# Reading a minibinder's interface with myosin IC

The target is the TH1 domain of the myosin IC heavy chain from Acanthamoeba castellanii.

Target sequence: KERRRLSLERPFKTDYINYRQNFKLKDCIGDKGTEKVLFADLCNNLDKSFWGSKVERRIMVLTSNAMFLVAIDPNKDKIEKKVKPFLYVLKRRIDFNKIGSITLSPLQDNFMLISVNGEHSNLLECRRKTELIGVLLKHNPSVRIQFADTFNVTLKGGKTCVVKFIRDPQGGDGKVKGTKVSVAPGLPP

Starting binder: SEEEFEENKEALAKAFKEEFGGKMPESRIRKVVEKAFSLPEKERAKKLINFIFDAIEEEEEAQ

Every structure and binding outcome here is predicted by computation, and none is measured.

## The edges of the interface

Problem: How does the starting binder, our first parent, fare with alanine in place of Gly22 and glutamine in place of Glu60?

Solution: It is predicted to bind worse. Position 60 trades salt bridges with target Arg127 and Arg128 for hydrogen bonds to Arg127 and the Tyr16 backbone, while Ala22 only grazes target Asn18. Either change could be responsible, and neither is kept.

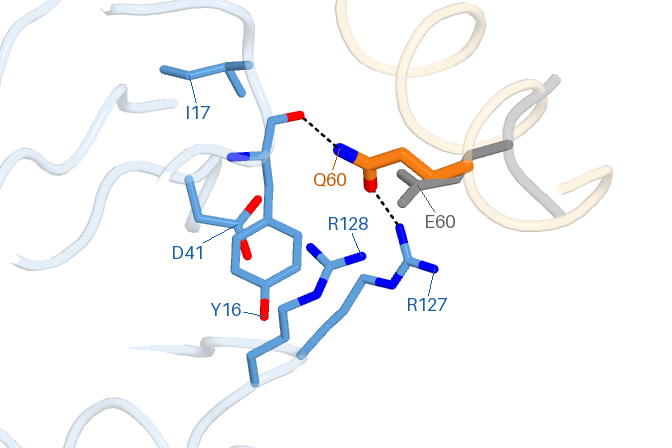
Glutamine (orange) in place of Glu60 (gray), with target Tyr16, Arg127 and Arg128 (blue). In every panel, a dashed line is a polar contact in that particular model; the text follows the consensus of the predictions, so the two can differ.

Problem: What about lysine in place of Glu7 and arginine in place of Glu18?

Solution: Predicted binding is about the same, so the parent stays. Position 7 has no stable contact either way, and Arg18's new hydrogen bond to the target's Val83 backbone brings no evident benefit.

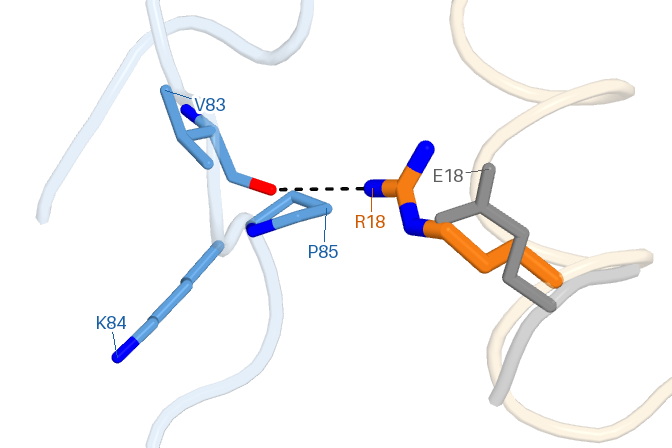
Arginine in place of Glu18, with target Val83, Lys84 and Pro85.

Problem: What follows from tyrosine in place of Glu7 and arginine in place of Leu48?

Solution: Predicted affinity falls sharply, and the variant, which cannot be placed reliably, is dropped. Leu48 lies beside target Pro74 and Phe86, a nonpolar patch that may tolerate a charge poorly, though Tyr7 could also contribute.

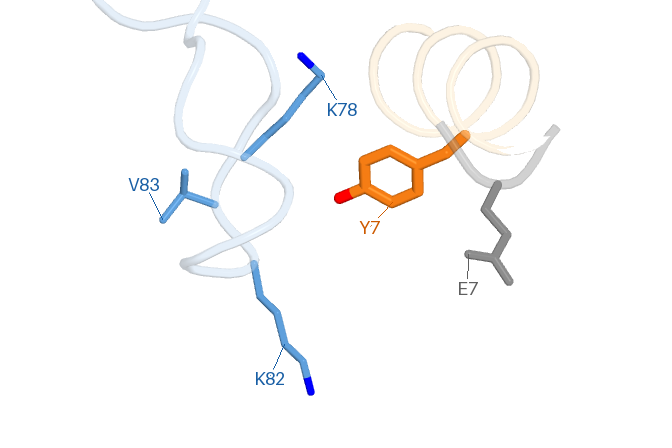
Tyrosine in place of Glu7, with target Lys78, Lys82 and Val83.

## The faces of the binder's helices

Problem: Do valine in place of Asn8 and tyrosine in place of Phe53 matter?

Solution: Predicted affinity hardly moves, but the binder docks differently. Position 53 leaves target Leu42, Arg57, Arg58 and Ile72 for Pro106, and the previously unengaged position 8 meets target Phe12, Gly134 and Val135. The parent stays.

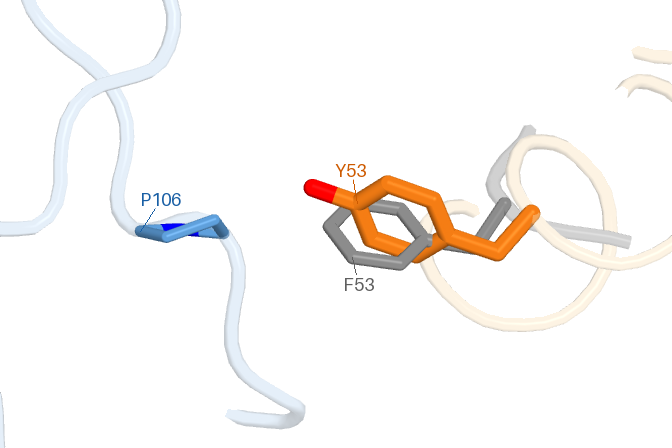
Tyrosine in place of Phe53, with target Pro106 and the parent overlaid on the new pose.

Problem: How about tyrosine in place of Ala45 and proline in place of Ile49?

Solution: This variant is predicted to bind slightly better and becomes the parent. Where Ala45 brushes target Pro74, Tyr45 rests against target Lys76 and Ile79 and hydrogen-bonds to Glu80. That added reach may offset position 49 losing target Ile72 and Phe86 while keeping Pro74.

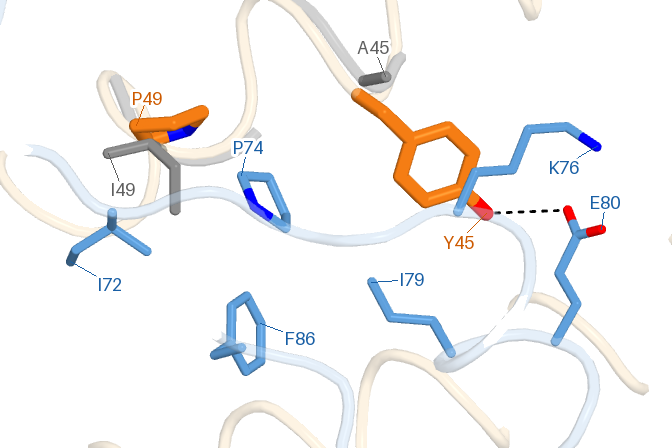
Proline in place of Ile49 and tyrosine in place of Ala45, with target Pro74, Lys76, Ile79 and Glu80.

Problem: What happens with tyrosine in place of both Ile52 and Glu57, and glutamine in place of Glu60?

Solution: Predicted binding is weaker, and the parent stands. Tyr52 and Gln60 add hydrogen bonds, but positions 57 and 60 lose their salt bridges to target Arg57, Arg127 and Arg128. Removing both acids beside these arginines may be too costly.

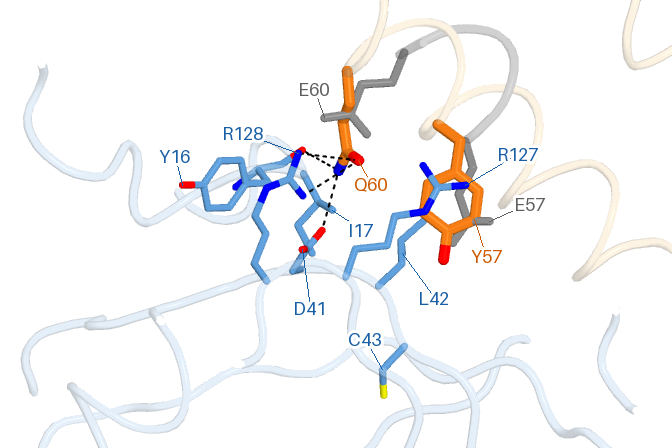
Glutamine in place of Glu60 and tyrosine in place of Glu57, with target Leu42, Arg127 and Arg128.

Problem: And tyrosine in place of Ala15, alanine in place of Tyr45 and glutamate in place of Asp54?

Solution: The calculation strongly disfavors this set, which is dropped. Position 54 loses its salt bridge to target Arg57, and position 45 its hydrogen bond to target Glu80. Tyr15 gains target Lys24 and Lys84, but binder Glu19 lets go of target Phe86 and Tyr88, suggesting crowding by the new ring.

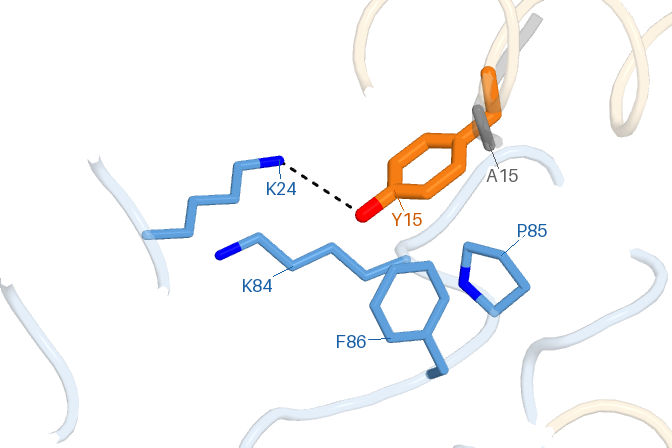
Tyrosine in place of Ala15, with target Lys24, Pro85 and Phe86 and the parent overlaid on the new pose.

## Around target residues 74 to 86

Problem: What do tryptophan in place of Phe16 and phenylalanine in place of Tyr45 do?

Solution: They leave predicted binding much as it was and are not kept. Trp16 still only skims target Phe86. Phe45, lacking the hydroxyl, loses the hydrogen bond to target Glu80 but retains Lys76 and meets Val83.

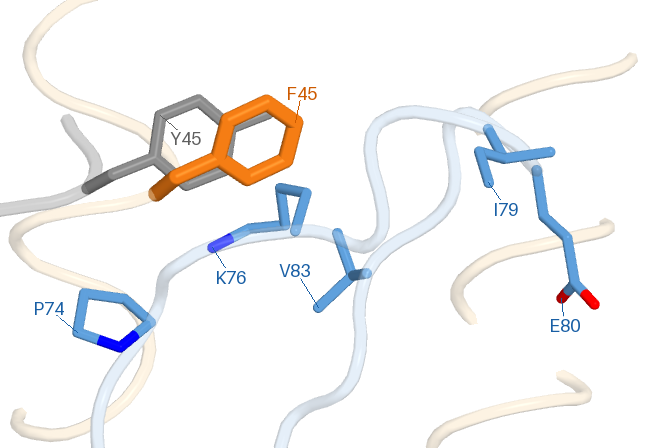
Phenylalanine in place of Tyr45, with target Lys76, Glu80 and Val83.

Problem: What if phenylalanine in place of Tyr45 comes with tyrosine in place of Ala11?

Solution: Predicted affinity again holds level, and the parent stays. Tyr11 adds contact with target Pro85 and a hydrogen bond to the Val83 backbone. Both Phe45 variants suggest that bonding to target Glu80 is dispensable or replaceable.

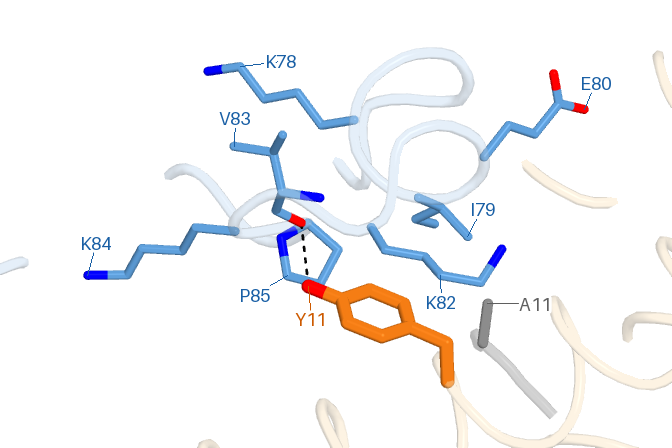
Tyrosine in place of Ala11, with target Ile79, Lys82, Val83 and Pro85.

Problem: How do valine in place of Glu41 and glutamate in place of Tyr45 fare?

Solution: They are predicted to weaken binding greatly and are discarded. The binder shifts, position 41 loses its salt bridge to target Lys76, and position 45 stops packing against target Lys76 and Ile79. Losing both holds together may loosen this edge.

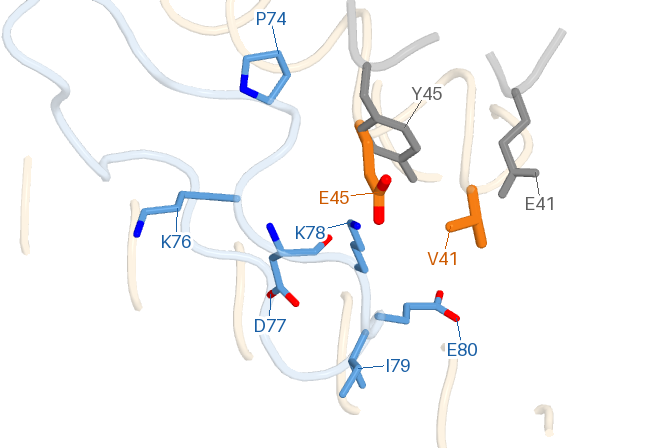
Glutamate in place of Tyr45 and valine in place of Glu41, with target Lys76, Ile79 and Glu80.

Problem: What comes of tyrosine in place of Asn8 and aspartate in place of Asn50?

Solution: Predicted affinity rises, giving a new parent. Position 8 leaves target Glu80 to lie against Pro85 and hydrogen-bond to its backbone, while position 50 eases away from target Arg57. The pose shifts, and binder Glu19 gains backbone hydrogen bonds to target Asn18 and Asn22, so the benefit may be partly indirect.

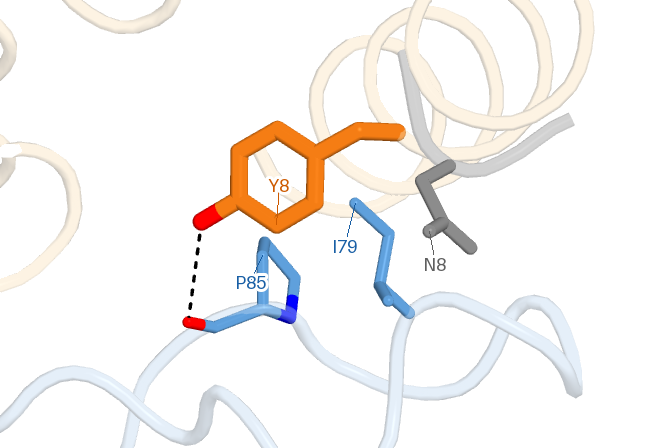
Tyrosine in place of Asn8, with target Ile79 and Pro85 and the parent overlaid on the new pose.

## The helix ends and their neighbors

Problem: What about phenylalanine in place of Ile56 and arginine in place of Glu60?

Solution: This variant is predicted to bind far worse, has no dependable pose, and is dropped. Arg60 may repel target Arg127 and Arg128, the glutamate's partners, and Phe56 may be too bulky where isoleucine fits against target Leu42.

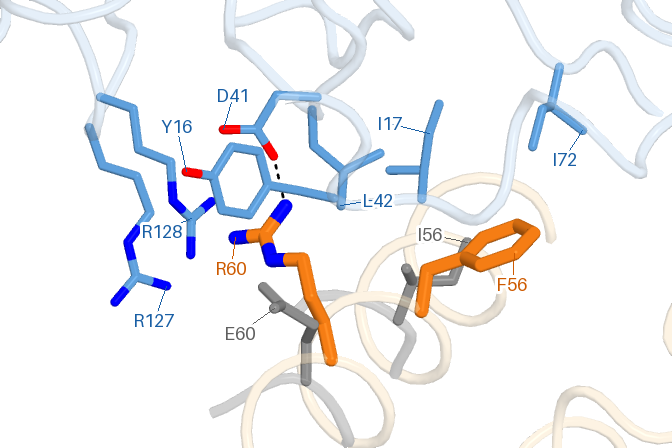
Arginine in place of Glu60 and phenylalanine in place of Ile56, with target Leu42, Arg127 and Arg128.

Problem: Where do asparagine in place of Tyr8 and glutamine in place of Glu19 lead?

Solution: Predicted binding is little altered, so the parent remains. In a shifted pose, Asn8 returns to target Glu80. Gln19 gives up the salt bridge to target Lys24 but takes over hydrogen bonding to the Pro85 backbone, perhaps compensating.

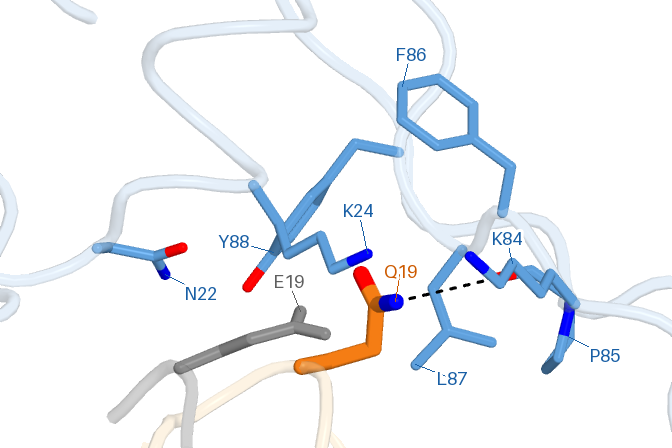
Glutamine in place of Glu19, with target Lys24, Pro85 and Leu87.

Problem: How about leucine in place of Phe16 and glutamine in place of Glu60?

Solution: The pair is predicted to strengthen binding and is carried forward. The binder shifts, and Leu16 reaches target Phe86, where the parent's Phe16 has no lasting contact. Gln60 replaces salt bridges with hydrogen bonds to target Arg127, Arg128 and the Tyr16 backbone. Since Gln60 also appears in disfavored variants, its value may depend on context.

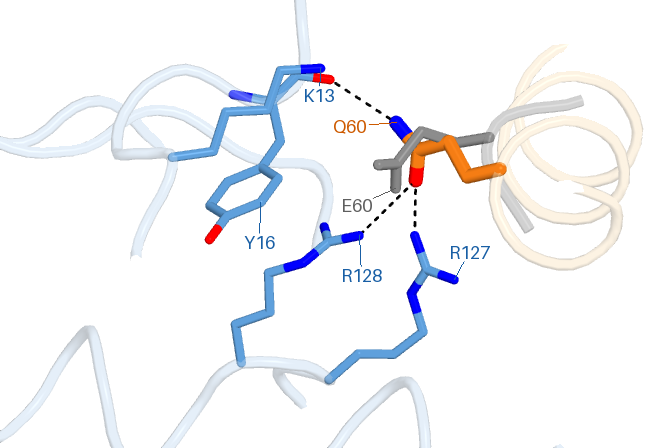
Glutamine in place of Glu60, with target Tyr16, Arg127 and Arg128.

Problem: What happens with glutamine in place of Glu19, alanine in place of Tyr45 and glutamate in place of Asp54?

Solution: Predicted binding is stronger, making this the parent. As the pose shifts, Gln19 loses the salt bridge to target Lys24, keeps Phe86 and Tyr88, and gains backbone hydrogen bonds to Asn18 and Asn22. Ala45 settles on target Pro74, and Glu54 scarcely reaches target Arg57. Those last two changes earlier accompanied Tyr15, casting suspicion on that tyrosine, although the parents differ.

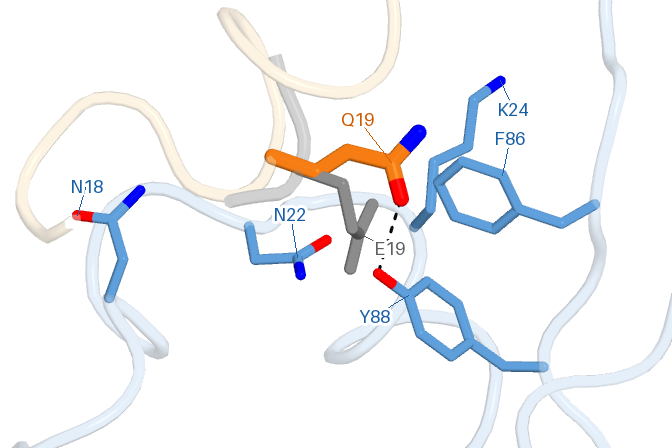
Glutamine in place of Glu19, with target Asn18, Asn22 and Tyr88 and the parent overlaid on the new pose.

Problem: What do threonine in place of Gly22 and tyrosine in place of Phe53 do?

Solution: The calculation shows no clear preference, so the parent stays. Thr22 hydrogen-bonds to target Asn18, and Tyr53 to the target's Arg57 and Ile72 backbones. Losses elsewhere, including binder Asp50's salt bridge to target Arg57, may cancel these gains.

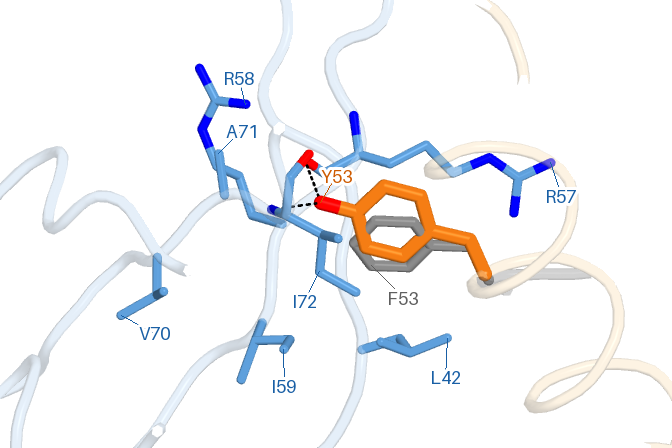
Tyrosine in place of Phe53, with target Leu42, Arg57 and Ile72.

## Along the binder's first helix

Problem: What about isoleucine in place of Ala11, asparagine in place of Glu18 and tyrosine in place of Gln19?

Solution: Predicted affinity falls steeply, and none is kept. Tyr19 still contacts the target broadly, but position 11 moves from target Val83 to Lys82, and binder Leu12 and Ala15 lose target Phe86. The added bulk may pry the helix from that ring.

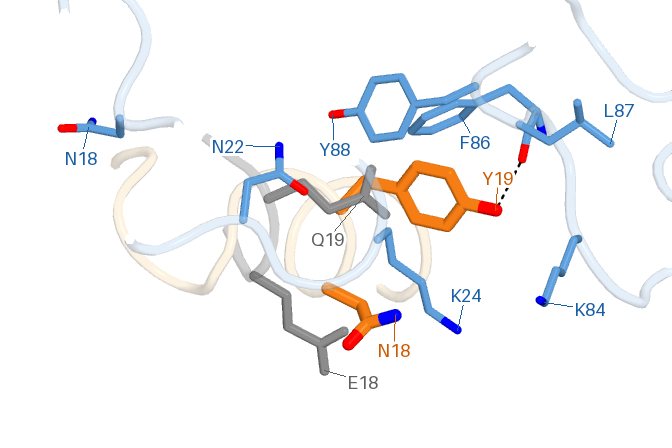
Tyrosine in place of Gln19 and asparagine in place of Glu18, with target Lys24, Phe86 and Tyr88.

Problem: How do asparagine in place of Tyr8 and aspartate in place of Glu18 fare?

Solution: They are disfavored by the calculation, and the parent stands. Both original residues touch the target only lightly, and Asn8 even gains target Val83, so local contacts explain little. Elsewhere, binder Ala15 and Phe20 lose target Phe86, which may matter more.

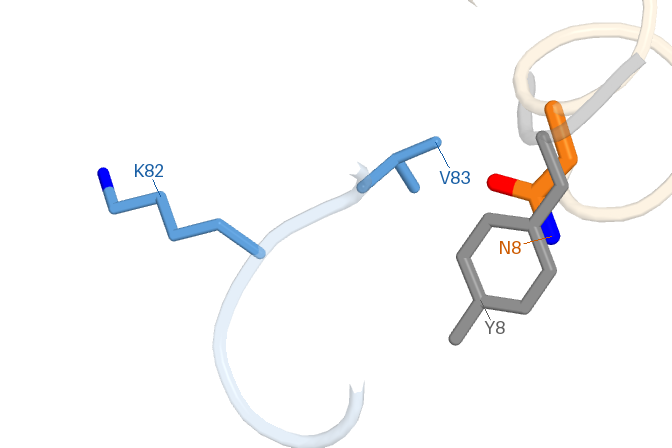
Asparagine in place of Tyr8, with target Lys82 and Val83.

## The whole interface

The best design differs from the start by carrying Tyr8, Leu16, Gln19, Pro49, Asp50, Glu54 and Gln60. It is predicted to bind far better, with a confidently modelled interface.

Final binder: SEEEFEEYKEALAKALKEQFGGKMPESRIRKVVEKAFSLPEKERAKKLPDFIFEAIEEEQEAQ

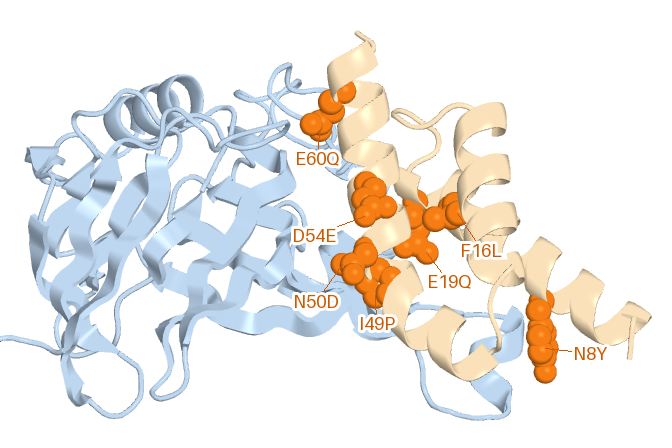
The final complex, with the target pale blue, the binder pale orange and side chains that differ from the start as orange spheres.

The predictions favor covering target Phe86 with nonpolar side chains, here binder Leu12, Ala15, Leu16, Phe20, Leu48 and Ile52. Binder Pro49, Phe53 and Ile56 extend that packing across target Ile72 and Leu42.

Polar residues complete the rim. Binder Gln19 hydrogen-bonds to target Asn18, Asn22 and Tyr88, and binder Gln60 to target Tyr16, Asp41 and Arg128. Acids at binder positions 50, 57 and 61 pair with target Arg57 and Arg127, and those at 4 and 41 with target Lys82 and Lys81.

Because the changes come in groups, the cautions are inferences. The predictions lean against positive charge at binder positions 48 and 60, large rings at 15, 19 and 56, and removing the acids at 57 and 60 together. Extra hydrogen bonds do not reliably raise predicted affinity, especially when packing around target Phe86 is lost.